Mutations in a minibinder against a Bowdeniella OB domain-containing protein

A tyrosine at the end of a β-strand, just ahead of a loop carrying both positive and negative charge, marked the site on the target, an OB domain-containing protein from Bowdeniella. All structures and changes in binding were predicted, and none was measured.

Target sequence (possibly one domain of the protein): MATSTQHGLPIAEVHPRMRARVAGRVSAVTYRPESRNPQLRARLTDSSGSLDLVFHGRREIAGITPGRHLIATGTVYEENGDIVIFDPEYRLLPSGSLDL

Starting minibinder, 79 residues: DENWIHIVALDDDAVLIKFRVREVEEVRPRGRLRVRRDGNNFTFIYRRERDDRRDRDFFLRLRDGDRVINVPIRIFADR

Predicted complex (target, then binder):
């Protein structure tokens, strides 16, 4: 709870067409092993909700894996009813810094 | 049909590796992943020992009909 104020907005307060800074734990990653257009989709979760971070061009990014905490910044979009940030700026956080 | 790989946090020390495929032909290394299967839905479970701080690499060879899908997987250590 308190960490969301220090690191950004609660995910539940994020809406499309704003630039937002959010923080949370990566709860899942999803990729296709054989796509011509590789992307990594990471679900970022805080105590208020979840959104997806979508990174184009790679199937893996070191440090973006389930269990990792991070801060992400970027423009928020809606995609098929989901809240998404494409190719965000991000910073990986030390283990335990966002334990909620 | 889509061959997405889902890697999902189970708890602080474990992940699930989930996918849908007709057959898993090979898993390397063997003996490090527990497997559950329900039809074509596979769930592999990797549990890290508490003092293990290494990244772990796995390789899966999947078969979906005539297609062979090679899936290298790295599970990163929490730092």
């Amino acid at each position: 709870m308190a960490t969301s104020t220090q690191h950004g907005l609660p995910i539940a307060e994020v809406h499309p067409r704003m630039r937002a800074r959010v923080a949370g734990r990566v709860s899942a990653v999803t990729y296709r092993p054989e796509s011509r257009n590789p992307q990594l989709r990471a679900r970022l979760t805080d105590s208020s909700g979840s959104l997806d971070l979508v990174f184009h061009g790679r199937r893996e990014i070191a440090g973006i894996t389930p269990g990792r905490h991070l801060i992400a910044t970027g423009t928020v979009y809606e995609e098929n009813g989901d809240i998404v940030i494409f190719d965000p700026e991000y910073r990986l956080l030390p283990s335990g810094s966002l334990d909620l | 049909d889509e061959n997405w790989i889902h890697i999902v946090a189970l708890d602080d020390d474990a992940v699930l590796i989930k996918f849908r495929v007709r057959e898993v032909e090979e898993v390397r290394p063997r003996g490090r992943l527990r497997v559950r299967r329900d039809g074509n839905n596979f769930t592999f479970i990797y549990r890290r020992e508490r003092d293990d701080r290494r990244d772990r690499d796995f390789f899966l060879r999947l078969r979906d009909g005539d297609r062979v899908i090679n899936v290298p997987i790295r599970i990163f250590a929490d730092r």

Each mutant was compared with the working design, the best binder up to that point. All mutations were in the binder.

(1) p.Ile5Val shortened a first-strand residue that shared a backbone hydrogen bond with target Tyr31 and lay against Tyr31 and Pro33. In predicted standing, the mutant fell below the working design. Valine kept the same contacts, so they did not explain the loss; the missing methyl group may have loosened the fit.

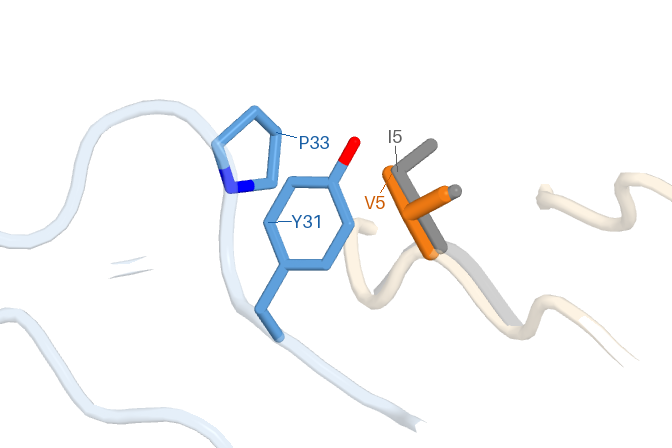
p.Ile5Val beside target Tyr31 and Pro33, with the old side chain gray, the new one orange and target residues blue. Dashes in these pictures mark polar contacts in a single prediction; only those that persist from model to model count as bonds in the text.

(2) p.Ile69Glu placed an acid in the seventh strand, where isoleucine had rested on target Pro33 and Glu34. Predicted binding was far weaker. No reliable bound arrangement emerged. The carboxylate probably suited neither the nonpolar proline ring nor the like charge of Glu34.

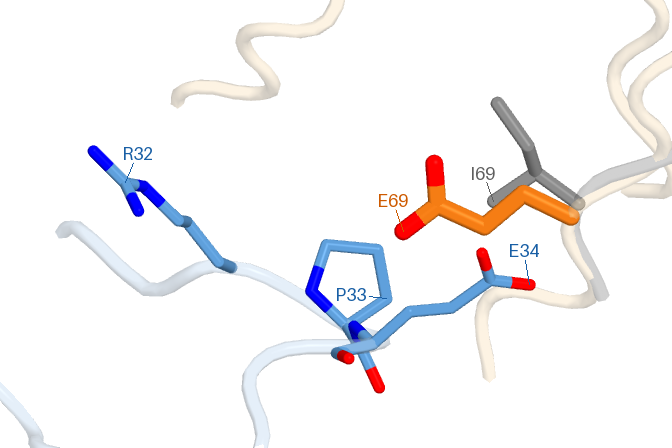
p.Ile69Glu overlaid on the earlier design's pose, with target Arg32, Pro33 and Glu34.

(3) p.Phe76Asn exchanged an aromatic loop residue touching target Thr65 for a small amide. The mutant was predicted to roughly match the working design and was not retained. Asparagine stayed against Thr65 and added a hydrogen bond to it, perhaps offsetting the loss of the ring.

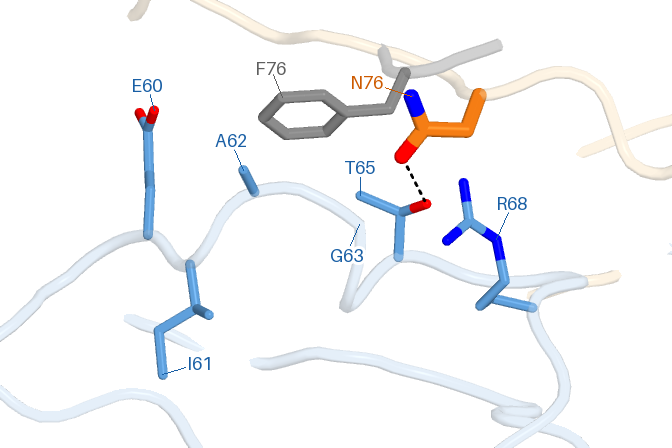
p.Phe76Asn with target Ile61, Ala62, Gly63 and Thr65.

(4) p.Glu2Arg reversed the charge of a loop residue that formed a salt bridge with target Arg32. The modelled complex was less stable. The new arginine only grazed Arg32, and a salt bridge gained between binder Asp78 and target Arg68 apparently did not compensate for bringing two positive charges near each other.

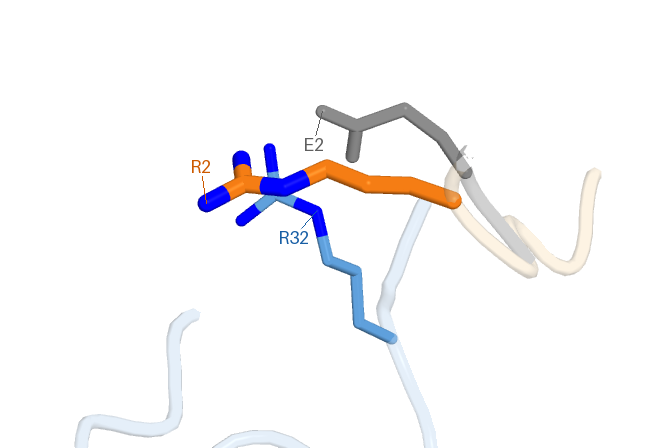
p.Glu2Arg near target Arg32.

(5) p.Arg79Lys altered the binder's last residue, which lay at the fringe of target Arg68 and Ser95. Computed binding was left essentially unchanged, and arginine was kept. Lysine merely brushed target Pro94 and Ser95, suggesting that neither side chain contributed much.

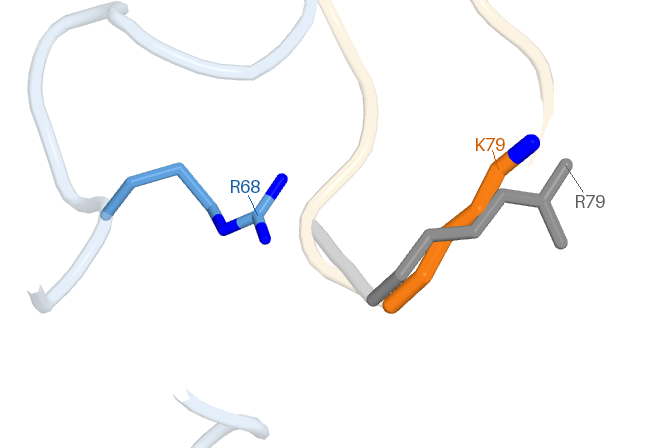
p.Arg79Lys near target Arg68.

(6) p.His6Ile removed a first-strand histidine that lay against target Thr30 and hydrogen-bonded to it. Relative to the working design, the mutant was expected to bind far worse. It could not be placed on the target with confidence. An isoleucine side chain cannot form hydrogen bonds, so Thr30 may have lost a needed polar partner.

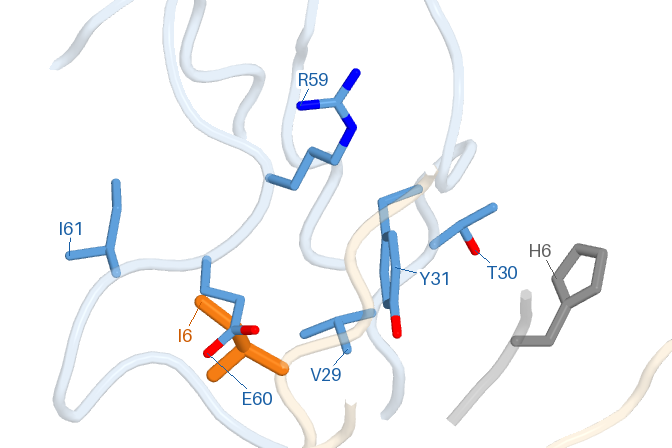
p.His6Ile overlaid on the earlier design's pose, with target Val29, Thr30 and Tyr31.

(7) p.Trp4Asp put a small acid in place of a loop tryptophan that spanned target Thr30, Tyr31 and Arg32. In predicted standing, the mutant far outperformed the working design and replaced it. Aspartate still touched Thr30 and formed a salt bridge with Arg32, which probably suited this arginine better than aromatic bulk did. Elsewhere, binder Val15 met target Pro66, binder Phe76 reached target Ile61, and binder Pro72 gained a backbone hydrogen bond to Tyr31, suggesting a closer overall seating.

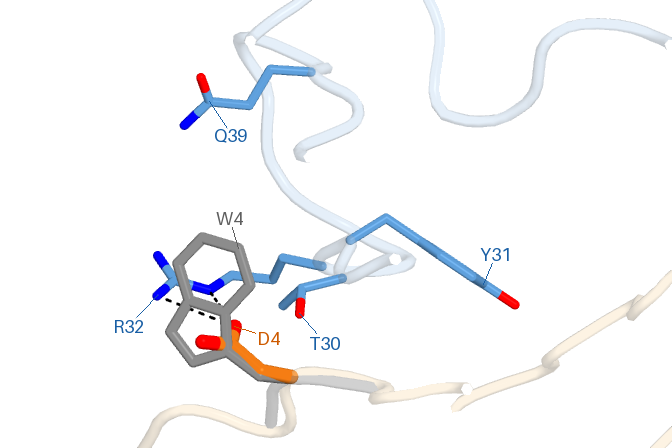
p.Trp4Asp with target Thr30, Tyr31 and Arg32.

(8) p.Ile7Tyr enlarged a first-strand residue that paired with the backbone of target Val29 and nestled against Val29 and Pro66. Binding afterward was predicted to be much weaker. The mutant had no dependable placement, possibly because the long phenolic side chain could not fit without prying the paired strands apart.

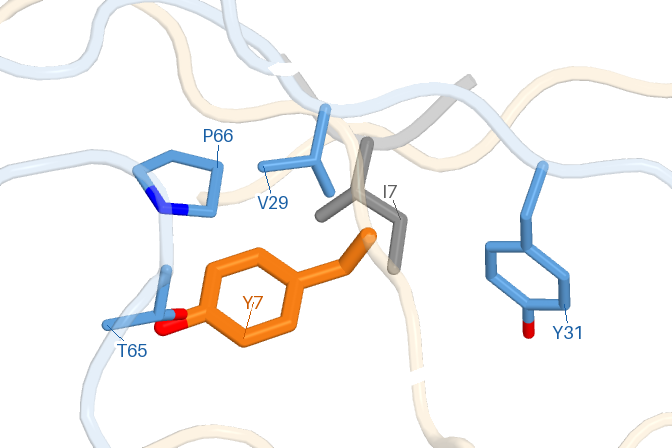
p.Ile7Tyr overlaid on the earlier design's pose, with target Val29, Tyr31, Thr65 and Pro66.

(9) p.Asp78Thr neutralized a loop residue that, in the working design, formed a salt bridge with target Arg68 and touched Ser95. The mutant was predicted to outbind that design, and Thr78 was carried forward with Asp4. Threonine settled against target Gly67, while binder Glu2 lost its bridge to target Arg32. The contacts did not readily explain a gain that cost salt bridges, although the binder's tail may have fitted better.

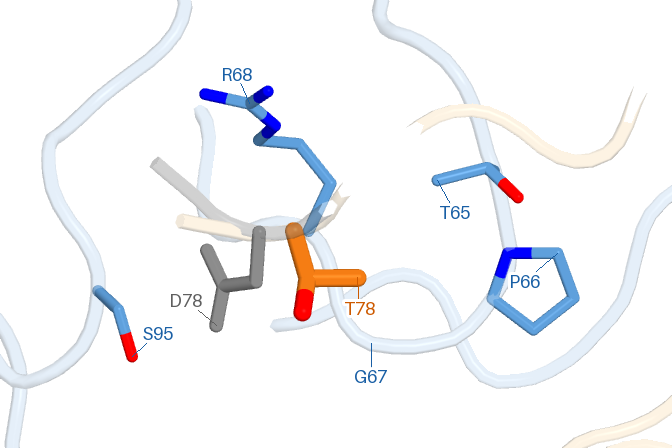
p.Asp78Thr with target Gly67, Arg68 and Ser95.

(10) p.Phe76His introduced a smaller, more polar ring where phenylalanine by now covered target Ile61, Ala62, Gly63 and Thr65. The resulting complex was computed to be less stable. Histidine reached only Thr65. Binder Ala9 and Val15 lost their packing against target Ser27 and Pro66, respectively, and a backbone hydrogen bond from binder Ala77 to target Arg68 disappeared. Phenylalanine had probably grown more important since asparagine was tolerated, when the ring touched Thr65 alone.

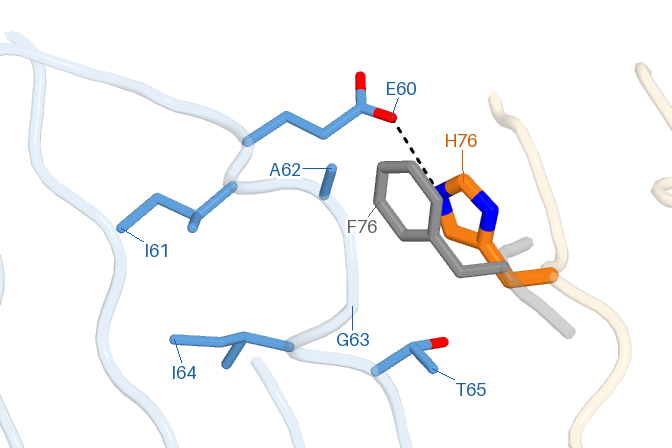
p.Phe76His beside the target segment from Glu60 to Thr65.

(11) p.Asp4Trp restored the original tryptophan in place of the aspartate that touched target Thr30 and paired with Arg32. When it was introduced, predicted binding was weakened. Tryptophan again spanned Thr30, Tyr31 and Arg32, but the salt bridge was lost, along with the contacts of binder Val15 and Ala77. This supported a preference for the acid with either residue tried at position 78.

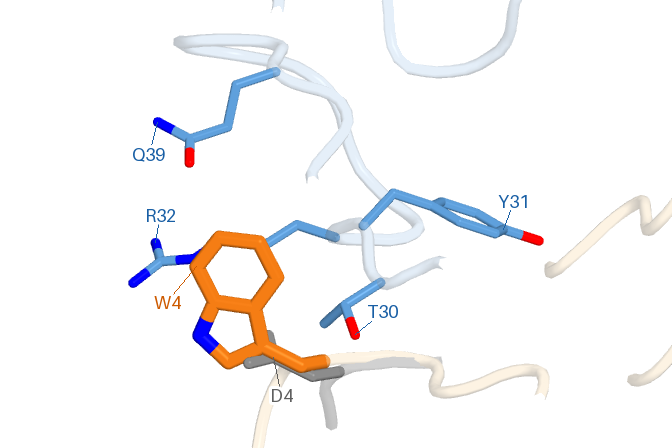
p.Asp4Trp with target Thr30, Tyr31 and Arg32.

(12) p.Val8Ile lengthened a first-strand side chain resting on target Ala28. Relative to the working design, the mutant was expected to bind about equally, and valine stayed. Isoleucine made only glancing contact with target Ser27, Ala28 and Pro66, so the extra carbon apparently found nothing useful to fill.

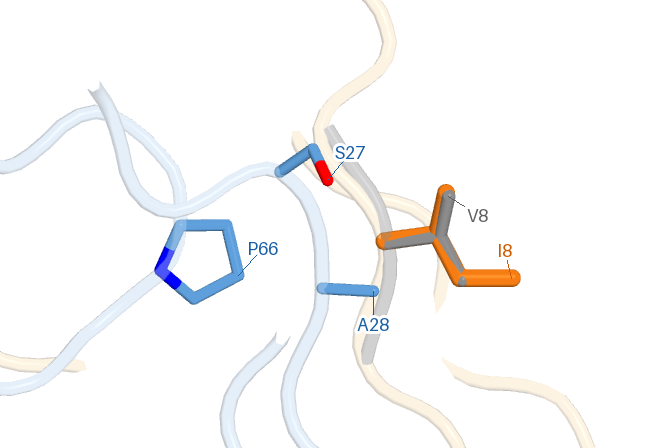
p.Val8Ile with target Ser27, Ala28 and Pro66.

(13) p.Ala9Pro changed a first-strand residue that sat against target Ser27 and shared a backbone hydrogen bond with it. Its predicted standing was far below that of the working design. Proline scarcely reached Ser27. Binder Ile7 and Val15 lost their packing against target Val29 and Pro66, and binder Asp12 lost its salt bridge to target Arg25. Proline lacks an amide hydrogen and constrains the backbone, which probably unfastened this end of the strand pairing.

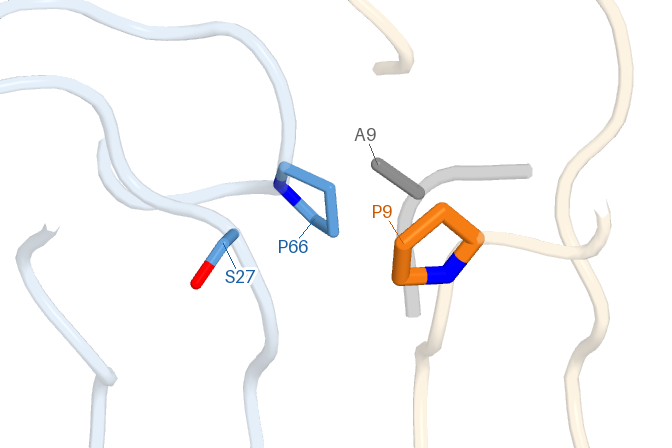
p.Ala9Pro with target Ser27 and Pro66.

(14) p.Val15Phe enlarged a second-strand residue in contact with target Pro66. Modelled binding was far weaker. Phenylalanine still met Pro66, but binder Ala77 lost its hydrogen bond to target Arg68. That change alone seemed small for so large a drop; the ring may also have crowded the interface.

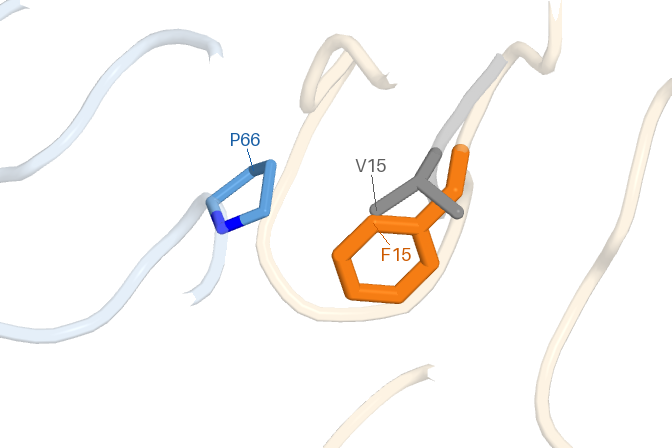
p.Val15Phe beside target Pro66.

(15) p.Phe76Arg substituted a flexible, charged side chain for the ring lying across target Ile61, Ala62, Gly63 and Thr65. The mutant was predicted to underperform the working design. Like histidine, arginine retained only Thr65, and the contacts of binder Val15 and Ala77 were lost. In this background the target loop seemed to prefer a flat, nonpolar partner.

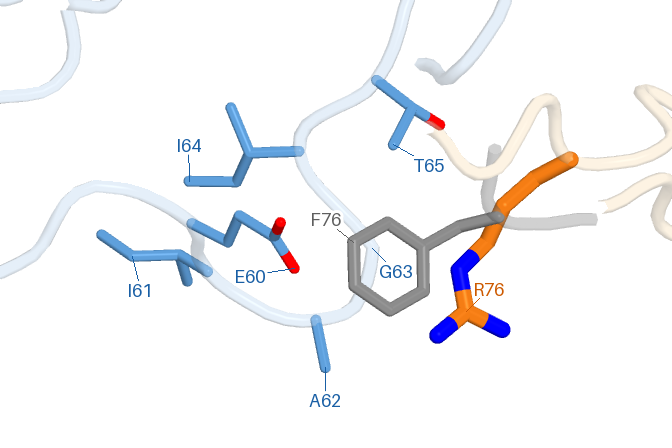
p.Phe76Arg beside the target segment from Glu60 to Thr65.

(16) p.Ile69Val trimmed the seventh-strand residue lying on target Pro33 and Glu34. The modelled complex was about equally stable, and the mutation was not adopted. Valine preserved both contacts. Taken with the glutamate mutant, this suggested that nonpolar character mattered more here than exact size.

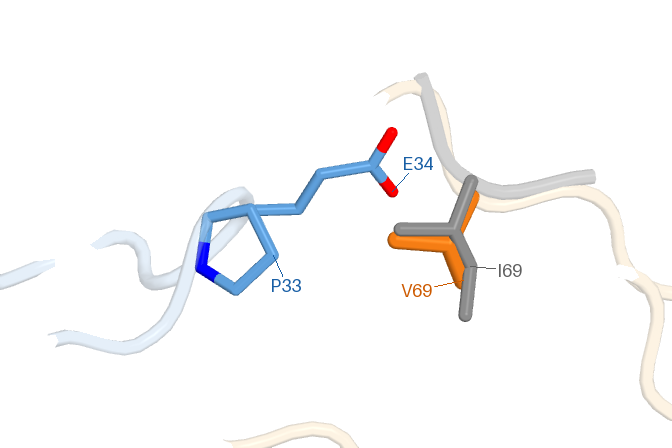
p.Ile69Val with target Pro33 and Glu34.

The best design overall carried p.Trp4Asp and p.Asp78Thr. It was predicted to bind far better than the starting minibinder, and its interface was modelled with confidence.

Final sequence: DENDIHIVALDDDAVLIKFRVREVEEVRPRGRLRVRRDGNNFTFIYRRERDDRRDRDFFLRLRDGDRVINVPIRIFATR

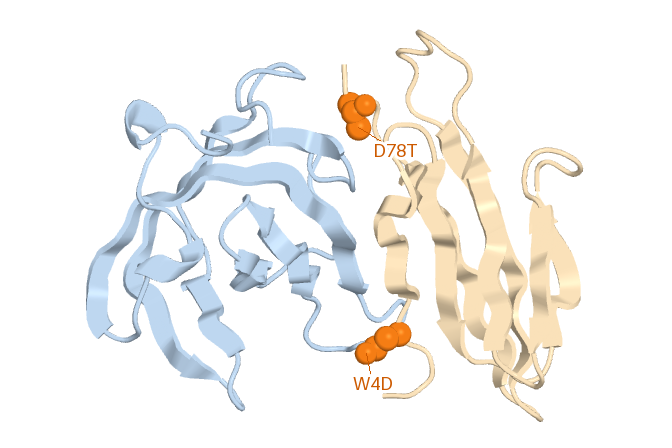
The whole final complex, with the target pale blue, the binder pale orange and the changed side chains, Asp4 and Thr78, as orange spheres.

The predictions favored a binder whose first strand paired, through the backbone at positions 5, 7 and 9, with target Tyr31, Val29 and Ser27. Along that strand they preferred isoleucine at 5 and 7, a hydrogen-bonding histidine at 6 facing target Thr30, and alanine over proline at 9. Around it, they favored an acid at 4 for target Arg32, a compact valine at 15 for Pro66, an aliphatic residue at 69 for Pro33, threonine over aspartate at 78 near Gly67 and, in the improved design, phenylalanine at 76 across the target's Ile61 to Thr65 loop. Positions 8 and 79 tolerated conservative changes. The features to avoid, by these predictions, were proline in the pairing strand, aromatic bulk beside target Pro66, loss of the polar partner for Thr30, and like charges facing Arg32 or Glu34.